# Antibody variants against a Streptomyces recombinase-family protein

The target was a Streptomyces protein annotated as containing a resolvase/invertase-type recombinase catalytic domain, and the sequence used may be a single domain of it. The site comprised a helical surface, with both hydrophobic and charged side chains, and an adjoining loop.

Target sequence: MNDSLWGRLSAEGQQEVDRLIAAGRNVQAILVMRECATGLKPGIHECVDLLDWRFIALRQASDER

Starting antibody Fv: VH: QVQLVQSGAEVKKPGASVKVSCKASGYTFTFHLTHWVRQAPGQGLEWMGRIVFKKGITKYAPRLQDRVTMTRDTSTSTVYMELSSLRSEDTAVYYCARWDYDDDDIYYSKIYWGQGTTVTVSS VL: DVVMTQSPLSLPVTLGQPASISCKSSQSLLLSDGINLLNWFQQRPGQSPRRLIYKASNRDSGVPDRFSGSGSGTDFTLKISRVEAEDVGVYYCMQSILLPRTFGQGTRLEIK

Folding the sequences together gives this model.
């Protein structure tokens, strides 16, 4: 589900998406997903779903620290 | 408002390399990327690859990926395209095309084109 | 790769008359969003290309309203309602749904 688009990003792309989400730059994070993912350009719905998943994951990681 | 200026024409022998620069004037802090497109004499447009400016994330056309390298210099707002092992078939005008995305409309981008760089490969 | 096929490749037109250019893709350009990732470019003699249409039907900034795009999926059309002398050049469709980006062969529009 969430890992199909995530796995289509390189490690560098994944790091940039997380950085942008953490900085509150949601539109730019979606642009990285759309322009850098392999295969068919992901639709906005897919990107928003991934963004929501990563936002939650990043908050959980911060809380565990 | 953004202008792209490419480096000047080049004449090369087969087997050499060429490196074309594309310098932007005007600054934007939005997401942007640069495509390289070439056009052989009397022929159509061929996509060569693109580079995402901020992180340098590249993708190349499969037919060229062994010979093309795209880089950027963030301090000078310049992107570079290098093509190695040149052949006569590489004779073309090489264009950079920059896509600037606005934070307010994810579906729209402004496109800026360089003036083109003629590369002639002759024996 | 997505193959883009234009027709006609040569299009002589009388000034003031309409022109129509077809572009067909080897696979659908329609995203799950309902957006078609099809662009039209114009290249006037001796100039860099310029985008006319994006998302199949949206005119780019500064493009006259005599240009219009239509179509969906695999079948797209660029129309010029009244051809003017400045419209001479080569027109290309380009898909942006997959890498590599691919262009049609080009349609050369000329005044007869």
């Amino acid at each position: 589900m969430n890992d199909s688009l995530w796995g289509r990003l390189s490690a560098e792309g994944q790091q940039e998406v997380d950085r942008l989400i953490a900085a509150g730059r949601n539109v730019q994070a979606i642009l990285v997903m759309r322009e850098c993912a392999t295969g068919l350009k992901p639709g906005i719905h897919e990107c928003v779903d991934l963004l929501d998943w990563r936002f939650i994951a990043l908050r959980q990681a911060s809380d565990e620290r | 408002q953004v202008q792209l200026v490419q480096s000047g024409a080049e004449v090369k022998k087969p087997g050499a390399s060429v490196k074309v620069s594309c310098k932007a004037s005007g600054y934007t802090f939005t997401f942007h990327l640069t495509h390289w497109v070439r056009q052989a004499p009397g022929q159509g447009l061929e996509w060569m690859g693109r580079i995402v400016f901020k992180k340098g994330i590249t993708k190349y056309a499969p037919r060229l990926q062994d010979r093309v390298t795209m880089t950027r210099d963030t301090s000078t707002s310049t992107v570079y395209m290098e093509l190695s092992s040149l052949r006569s078939e590489d004779t073309a005008v090489y264009y950079c095309a920059r896509w600037d995305y606005d934070d307010d409309d994810i579906y729209y981008s402004k496109i800026y084109w360089g003036q083109g760089t003629t590369v002639t490969v002759s024996s | 790769d997505v193959v883009m096929t234009q027709s006609p490749l040569s299009l002589p037109v009388t000034l003031g008359q309409p022109a129509s250019i077809s572009c067909k893709s080897s696979q659908s350009l329609l995203l799950s969003d309902g957006i078609n990732l099809l662009n039209w470019f114009q290249q006037r003699p001796g100039q860099s290309p310029r985008r006319l249409i994006y998302k199949a039907s949206n005119r780019d900034s500064g493009v006259p309203d005599r240009f219009s795009g239509s179509g969906s999926g695999t079948d797209f059309t660029l129309k010029i309602s009244r051809v003017e002398a400045e419209d001479v050049g080569v027109y290309y469709c380009m898909q942006s749904i997959l890498l590599p980006r691919t262009f049609g062969q080009g349609t050369r529009l000329e005044i007869k």

All structures and outcomes here are predictions, with no measured affinities behind them. Binder residues carry a VH or VL label and are numbered sequentially along each chain, not by an antibody scheme. Each variant was compared with the parent sequence, meaning the best design up to that point.

## The contacts around target Glu35 and the adjoining loop

The first variant combined VH Leu33→Ile + VH Lys55→Arg + VL Arg101→Tyr. In the parent, VH Leu33 (CDR-H1) lay against target Glu35, VL Arg101 (CDR-L3) formed a salt bridge to that glutamate while sitting near target Lys41, and VH Lys55 (CDR-H2) rested on target Glu16. The variant ranked lower and could not be placed reliably on the target. Losing the salt bridge was a plausible cause, though no mutation was tested separately.

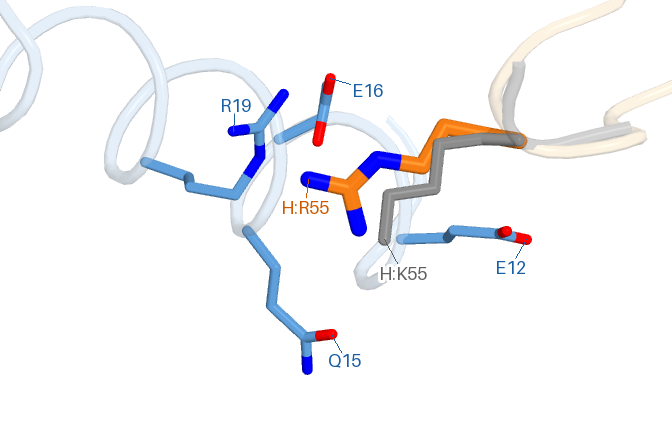
VH Lys55→Arg overlaid on the parent pose near target Glu12, Gln15, Glu16 and Arg19, with the old side chain gray, the new one orange and target residues blue. Here and below, any dashes link polar atoms that lie close in one sampled model; the text follows the consensus of the predictions, so the two can differ.

VL Leu98→Phe changed a CDR-L3 residue that nestled against Gly39 and Leu40 of the target loop. It scored far below the parent, with no dependable binding mode. Since both side chains are hydrophobic, the size or shape of the ring may have been the difficulty.

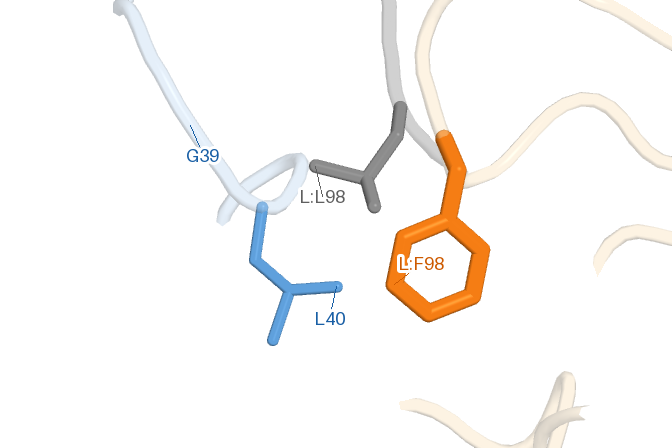
VL Leu98→Phe beside target Gly39 and Leu40.

Next came VH Phe31→Asn + VH Leu33→His + VH Asp103→His. VH Phe31 had covered target Leu31, Val32 and Glu35, VH Leu33 had met Glu35, and VH Asp103 (CDR-H3) had only grazed target Val27 and Gln28. The combination was predicted to be deleterious, and its placement was uncertain. Making two hydrophobic CDR-H1 residues polar probably weakened packing on the helix, although the third mutation could also have contributed.

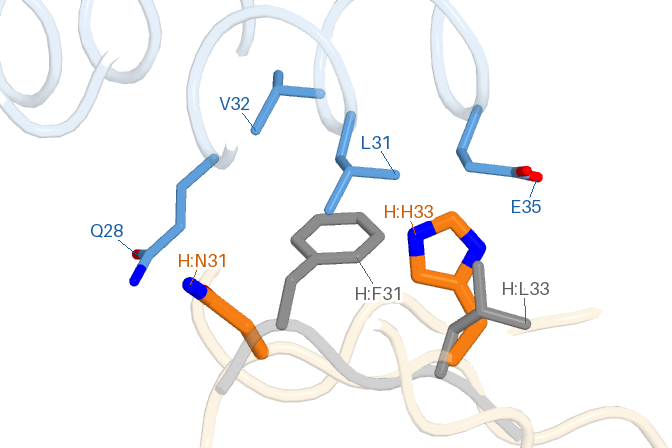
VH Phe31→Asn + VH Leu33→His overlaid on the parent pose, with target Gln28, Leu31, Val32 and Glu35.

VL Leu98→Ser put a small polar residue where leucine had contacted target Gly39 and Leu40. This variant came out behind in the prediction. No trustworthy pose emerged, but serine presumably offered too little nonpolar surface to the loop.

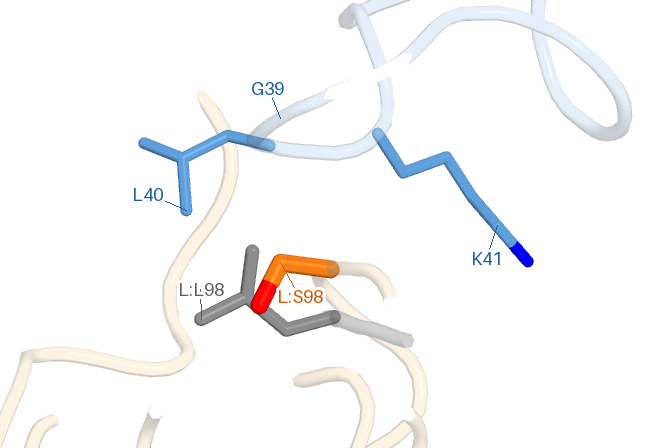
VL Leu98→Ser near target Gly39, Leu40 and Lys41.

## CDR-H2 and CDR-H1 on the helices

VH Lys54→Ser replaced a CDR-H2 lysine that sat close to target Arg19. The mutation was expected to enhance affinity, and the variant became the parent sequence. The serine hydrogen-bonded to target Glu16, so the likely gain came from exchanging repulsion between positive charges for a favorable polar contact.

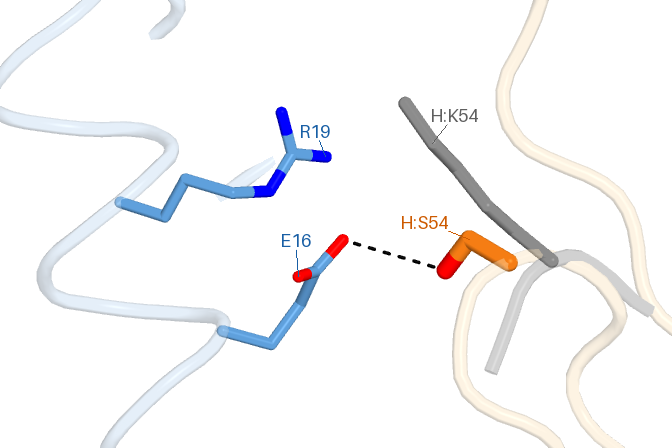
VH Lys54→Ser with target Glu16 and Arg19.

VH Phe31→Leu altered the ring that, in this parent, spanned target Gln28, Leu31 and Val32. It ranked lower. The new leucine reached only target Leu31, suggesting that this patch needed the breadth of the ring as well as its hydrophobicity.

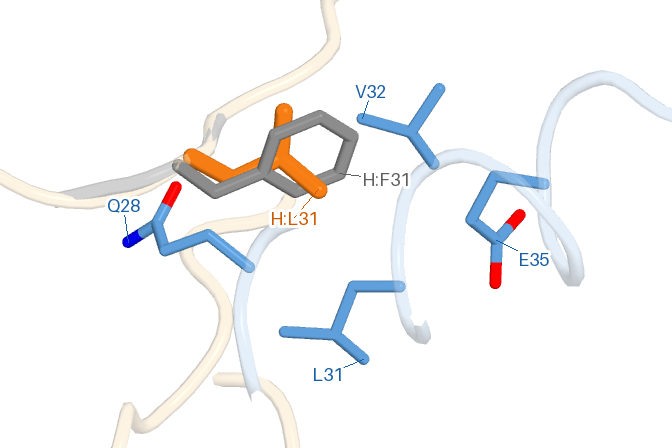
VH Phe31→Leu facing target Gln28, Leu31, Val32 and Glu35.

## CDR-L3 along the target loop

VL Leu98→Tyr returned to the contact with target Gly39 and Leu40. The mutation was predicted to be strongly deleterious. Tyrosine still met Leu40 but lost Gly39. Together with the phenylalanine and serine results, this pointed to a spot suited to leucine's shape, where an aromatic ring cost more than a shortened side chain.

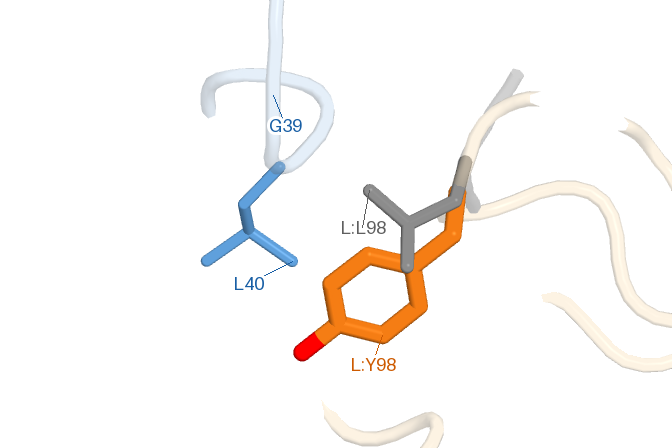
VL Leu98→Tyr next to target Gly39 and Leu40.

One position earlier, VL Ile97→Tyr changed a residue that leaned on target Leu40 and shared a backbone-to-backbone hydrogen bond with target Lys41. The variant ranked far lower and yielded no reliable complex. Backbone pairing requires a close approach, which the bulkier side chain may have obstructed.

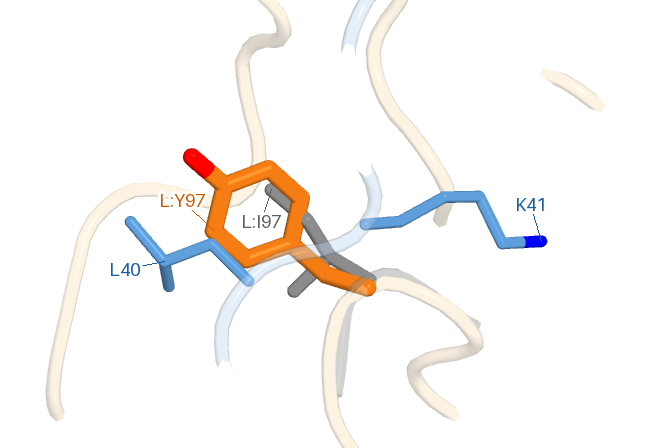
VL Ile97→Tyr with target Leu40 and Lys41.

## The CDR-H2 turn near target Glu16

VH Lys55→Gly removed the side chain resting on target Glu16. It scored above the parent and was carried forward. Glycine made only marginal contact with Glu16, but VH Ser54 gained a hydrogen bond to target Arg19 and VH Ile57 settled against Glu16, while VH Tyr101 lost its packing against target Glu35. Glycine's small size and backbone freedom may have let its neighbors seat better.

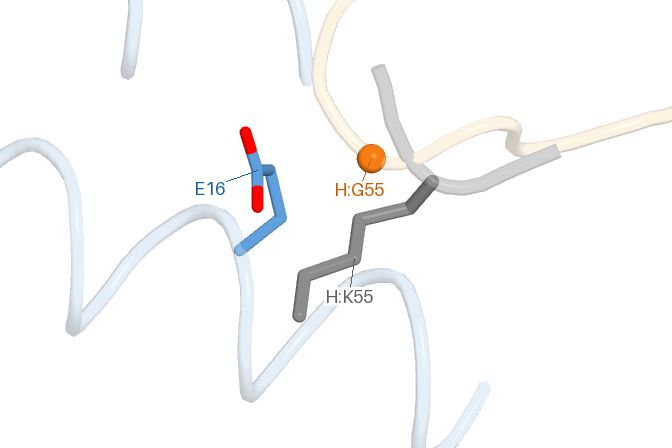
VH Lys55→Gly beside target Glu16.

The following variant carried VH Ser54→Asp + VH Ile57→Leu + VL Leu98→Gln. The serine had hydrogen-bonded to target Glu16 and Arg19, the isoleucine had contacted target Glu16 and Cys36, and the leucine had met target Gly39 and Leu40. It came out far behind in the prediction. VH Asp54 merely brushed target Arg25, the other two new residues held no consistent contact, and VL Ser96 gained a backbone hydrogen bond to target Lys41. The binder appeared to have shifted, an effect that could not be assigned to one mutation.

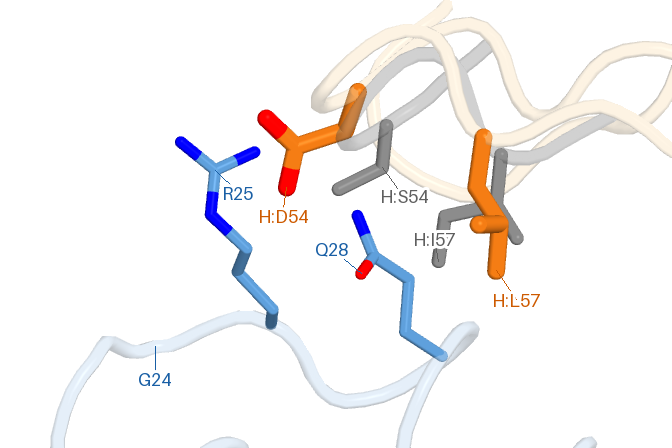
VH Ile57→Leu + VH Ser54→Asp, with the parent overlaid on the variant's pose, near target Gly24, Arg25 and Gln28.

## CDR-H3 and the interface rim

VH Thr30→Asp + VH Asp103→Leu + VL Ser32→Asp changed three peripheral residues. VH Asp103 had skimmed target Val27 and Gln28, and the other two had no persistent partner. The set was predicted to be beneficial, and all three mutations entered the parent sequence. VH Leu103 now packed against Val27 and Gln28, whereas VH Asp30 and VL Asp32 only grazed target Gln28 and Gly43, respectively. VH Tyr101 regained its packing against target Glu35, and VH Ile106 lost target Ile30. The leucine's added nonpolar contact was a reasonable explanation, but no variant isolated it.

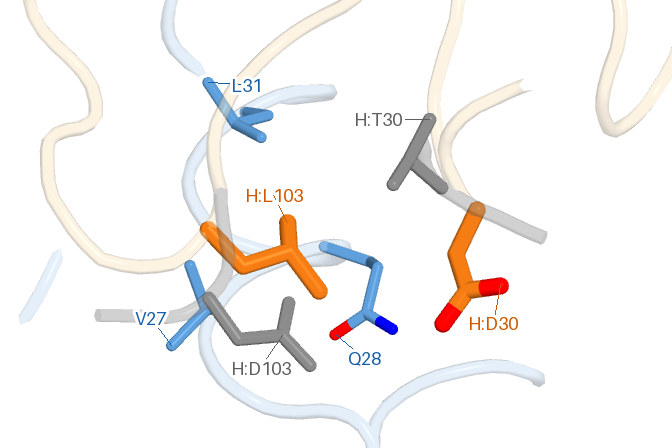
VH Asp103→Leu + VH Thr30→Asp with target Val27, Gln28 and Leu31.

VH Ser54→Asp + VH Leu103→Asp + VH Tyr108→Arg replaced the serine bridging target Glu16 and Arg19, the leucine on target Val27 and Gln28, and a tyrosine with no stable contact. The variant was expected to reduce affinity sharply. VH Asp54 formed a salt bridge with Arg19 but also lay near the like-charged Glu16. VH Asp103 hydrogen-bonded to Gln28 in place of the earlier packing, VH Arg108 stayed unengaged, and VH Tyr101 again lost its packing against target Glu35. Repulsion and lost nonpolar contact probably outweighed the new polar bonds.

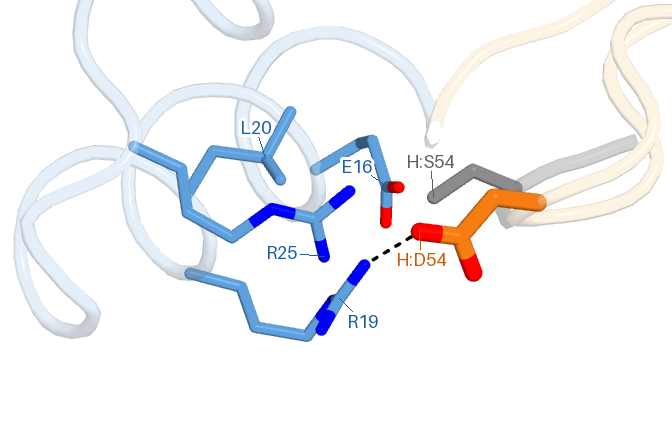
VH Ser54→Asp among target Glu16, Arg19, Leu20 and Arg25.

VH Tyr108→Arg was then tested alone, at a position lacking a regular target partner. It was predicted to be neutral and was not retained. Arginine found no partner either, which suggested that the preceding loss arose from one or both aspartates.

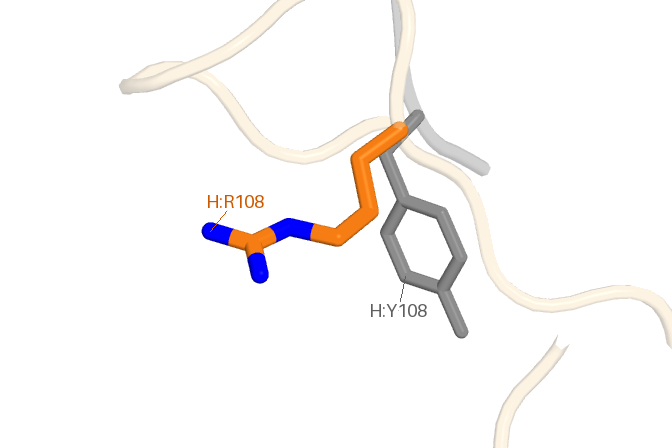
VH Tyr108→Arg, with no target residue near enough to be drawn.

VH Ile106→Glu + VL Asp32→Lys + VL Leu98→Met involved three loops. VH Ile106 had lain against target Leu31 and Ile44, VL Asp32 had lightly touched target Gly43, and VL Leu98 had contacted target Gly39 and Leu40. The variant scored far below the parent, and no convincing pose was found. Placing a carboxylate against two hydrophobic residues was a likely penalty, though the charge reversal and the methionine could also have mattered.

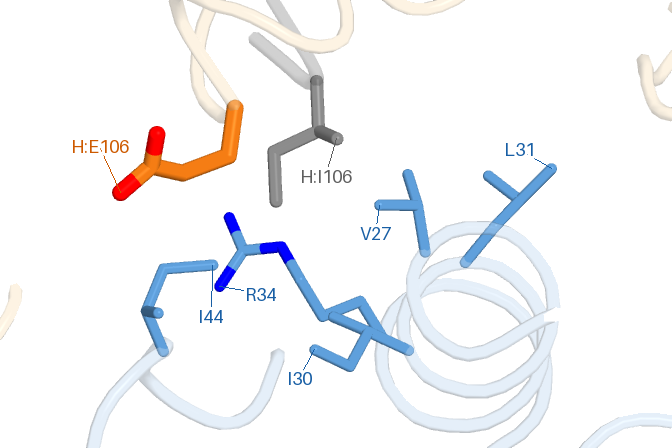
VH Ile106→Glu with target Val27, Ile30, Leu31, Arg34 and Ile44.

## CDR-H2 beside target Cys36

VH Ile57→Leu changed a side chain that by then touched target Glu12, Gly13, Glu16 and Cys36. The variant ranked about level with the parent sequence, which was kept. Leucine reached the same residues, so this surface seemed to accept either branching pattern. That also made it a less likely cause of the earlier loss in combination with VH Ser54→Asp + VL Leu98→Gln.

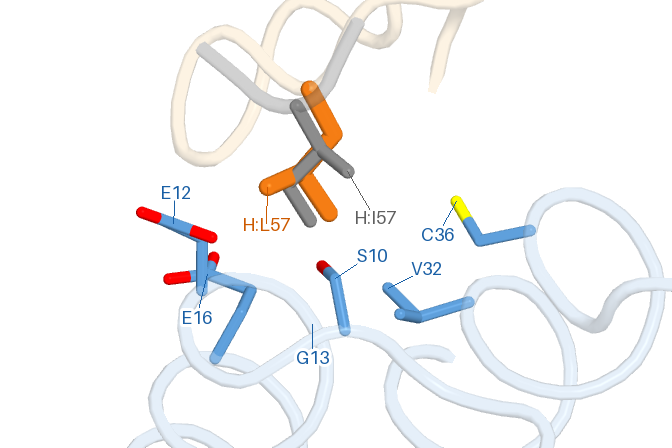
VH Ile57→Leu near target Glu12, Gly13, Glu16 and Cys36.

## The interface as a whole

The best design carried VH Thr30→Asp + VH Lys54→Ser + VH Lys55→Gly + VH Asp103→Leu + VL Ser32→Asp. It ranked far higher than the starting antibody, and its interface was modelled with moderate confidence.

Final sequence: VH: QVQLVQSGAEVKKPGASVKVSCKASGYTFDFHLTHWVRQAPGQGLEWMGRIVFSGGITKYAPRLQDRVTMTRDTSTSTVYMELSSLRSEDTAVYYCARWDYDLDDIYYSKIYWGQGTTVTVSS VL: DVVMTQSPLSLPVTLGQPASISCKSSQSLLLDDGINLLNWFQQRPGQSPRRLIYKASNRDSGVPDRFSGSGSGTDFTLKISRVEAEDVGVYYCMQSILLPRTFGQGTRLEIK

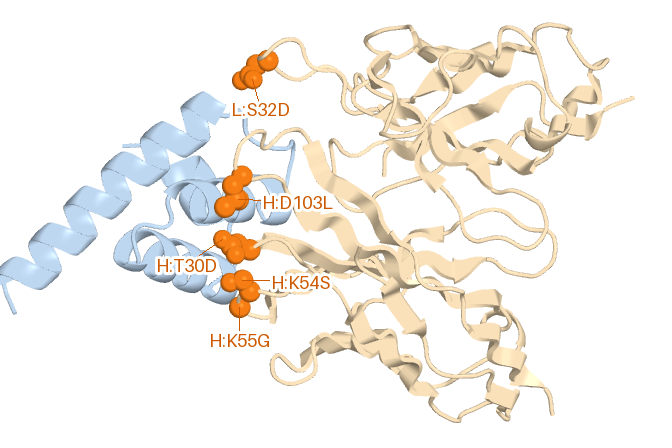
The final complex, with the target pale blue, the binder pale orange and side chains that differ from the start as orange spheres.

The predictions favored hydrophobic cover for target Val27, Leu31, Val32 and Ile44, supplied by a broad ring at VH position 31 together with VH Tyr101, Leu103, Ile106 and Tyr107. Target Glu35 was held by a salt bridge from VL Arg101, a hydrogen bond from VH Tyr101 and another from VH Arg50 to its backbone. Along target Gly39 to Lys41, the preferred residues were the branched aliphatics VL Ile97 and Leu98. Near target Glu16 and Arg19, the predictions favored a small, uncharged hydrogen-bonding residue at VH position 54, glycine at VH 55, and isoleucine or leucine at VH 57.

They disfavored aromatic rings at VL 97 or 98, serine at VL 98, a smaller side chain at VH 31 and lysine at VH 54. Acidic residues at VH 54, 103 and 106 also looked best avoided, although that evidence came only from combined mutations.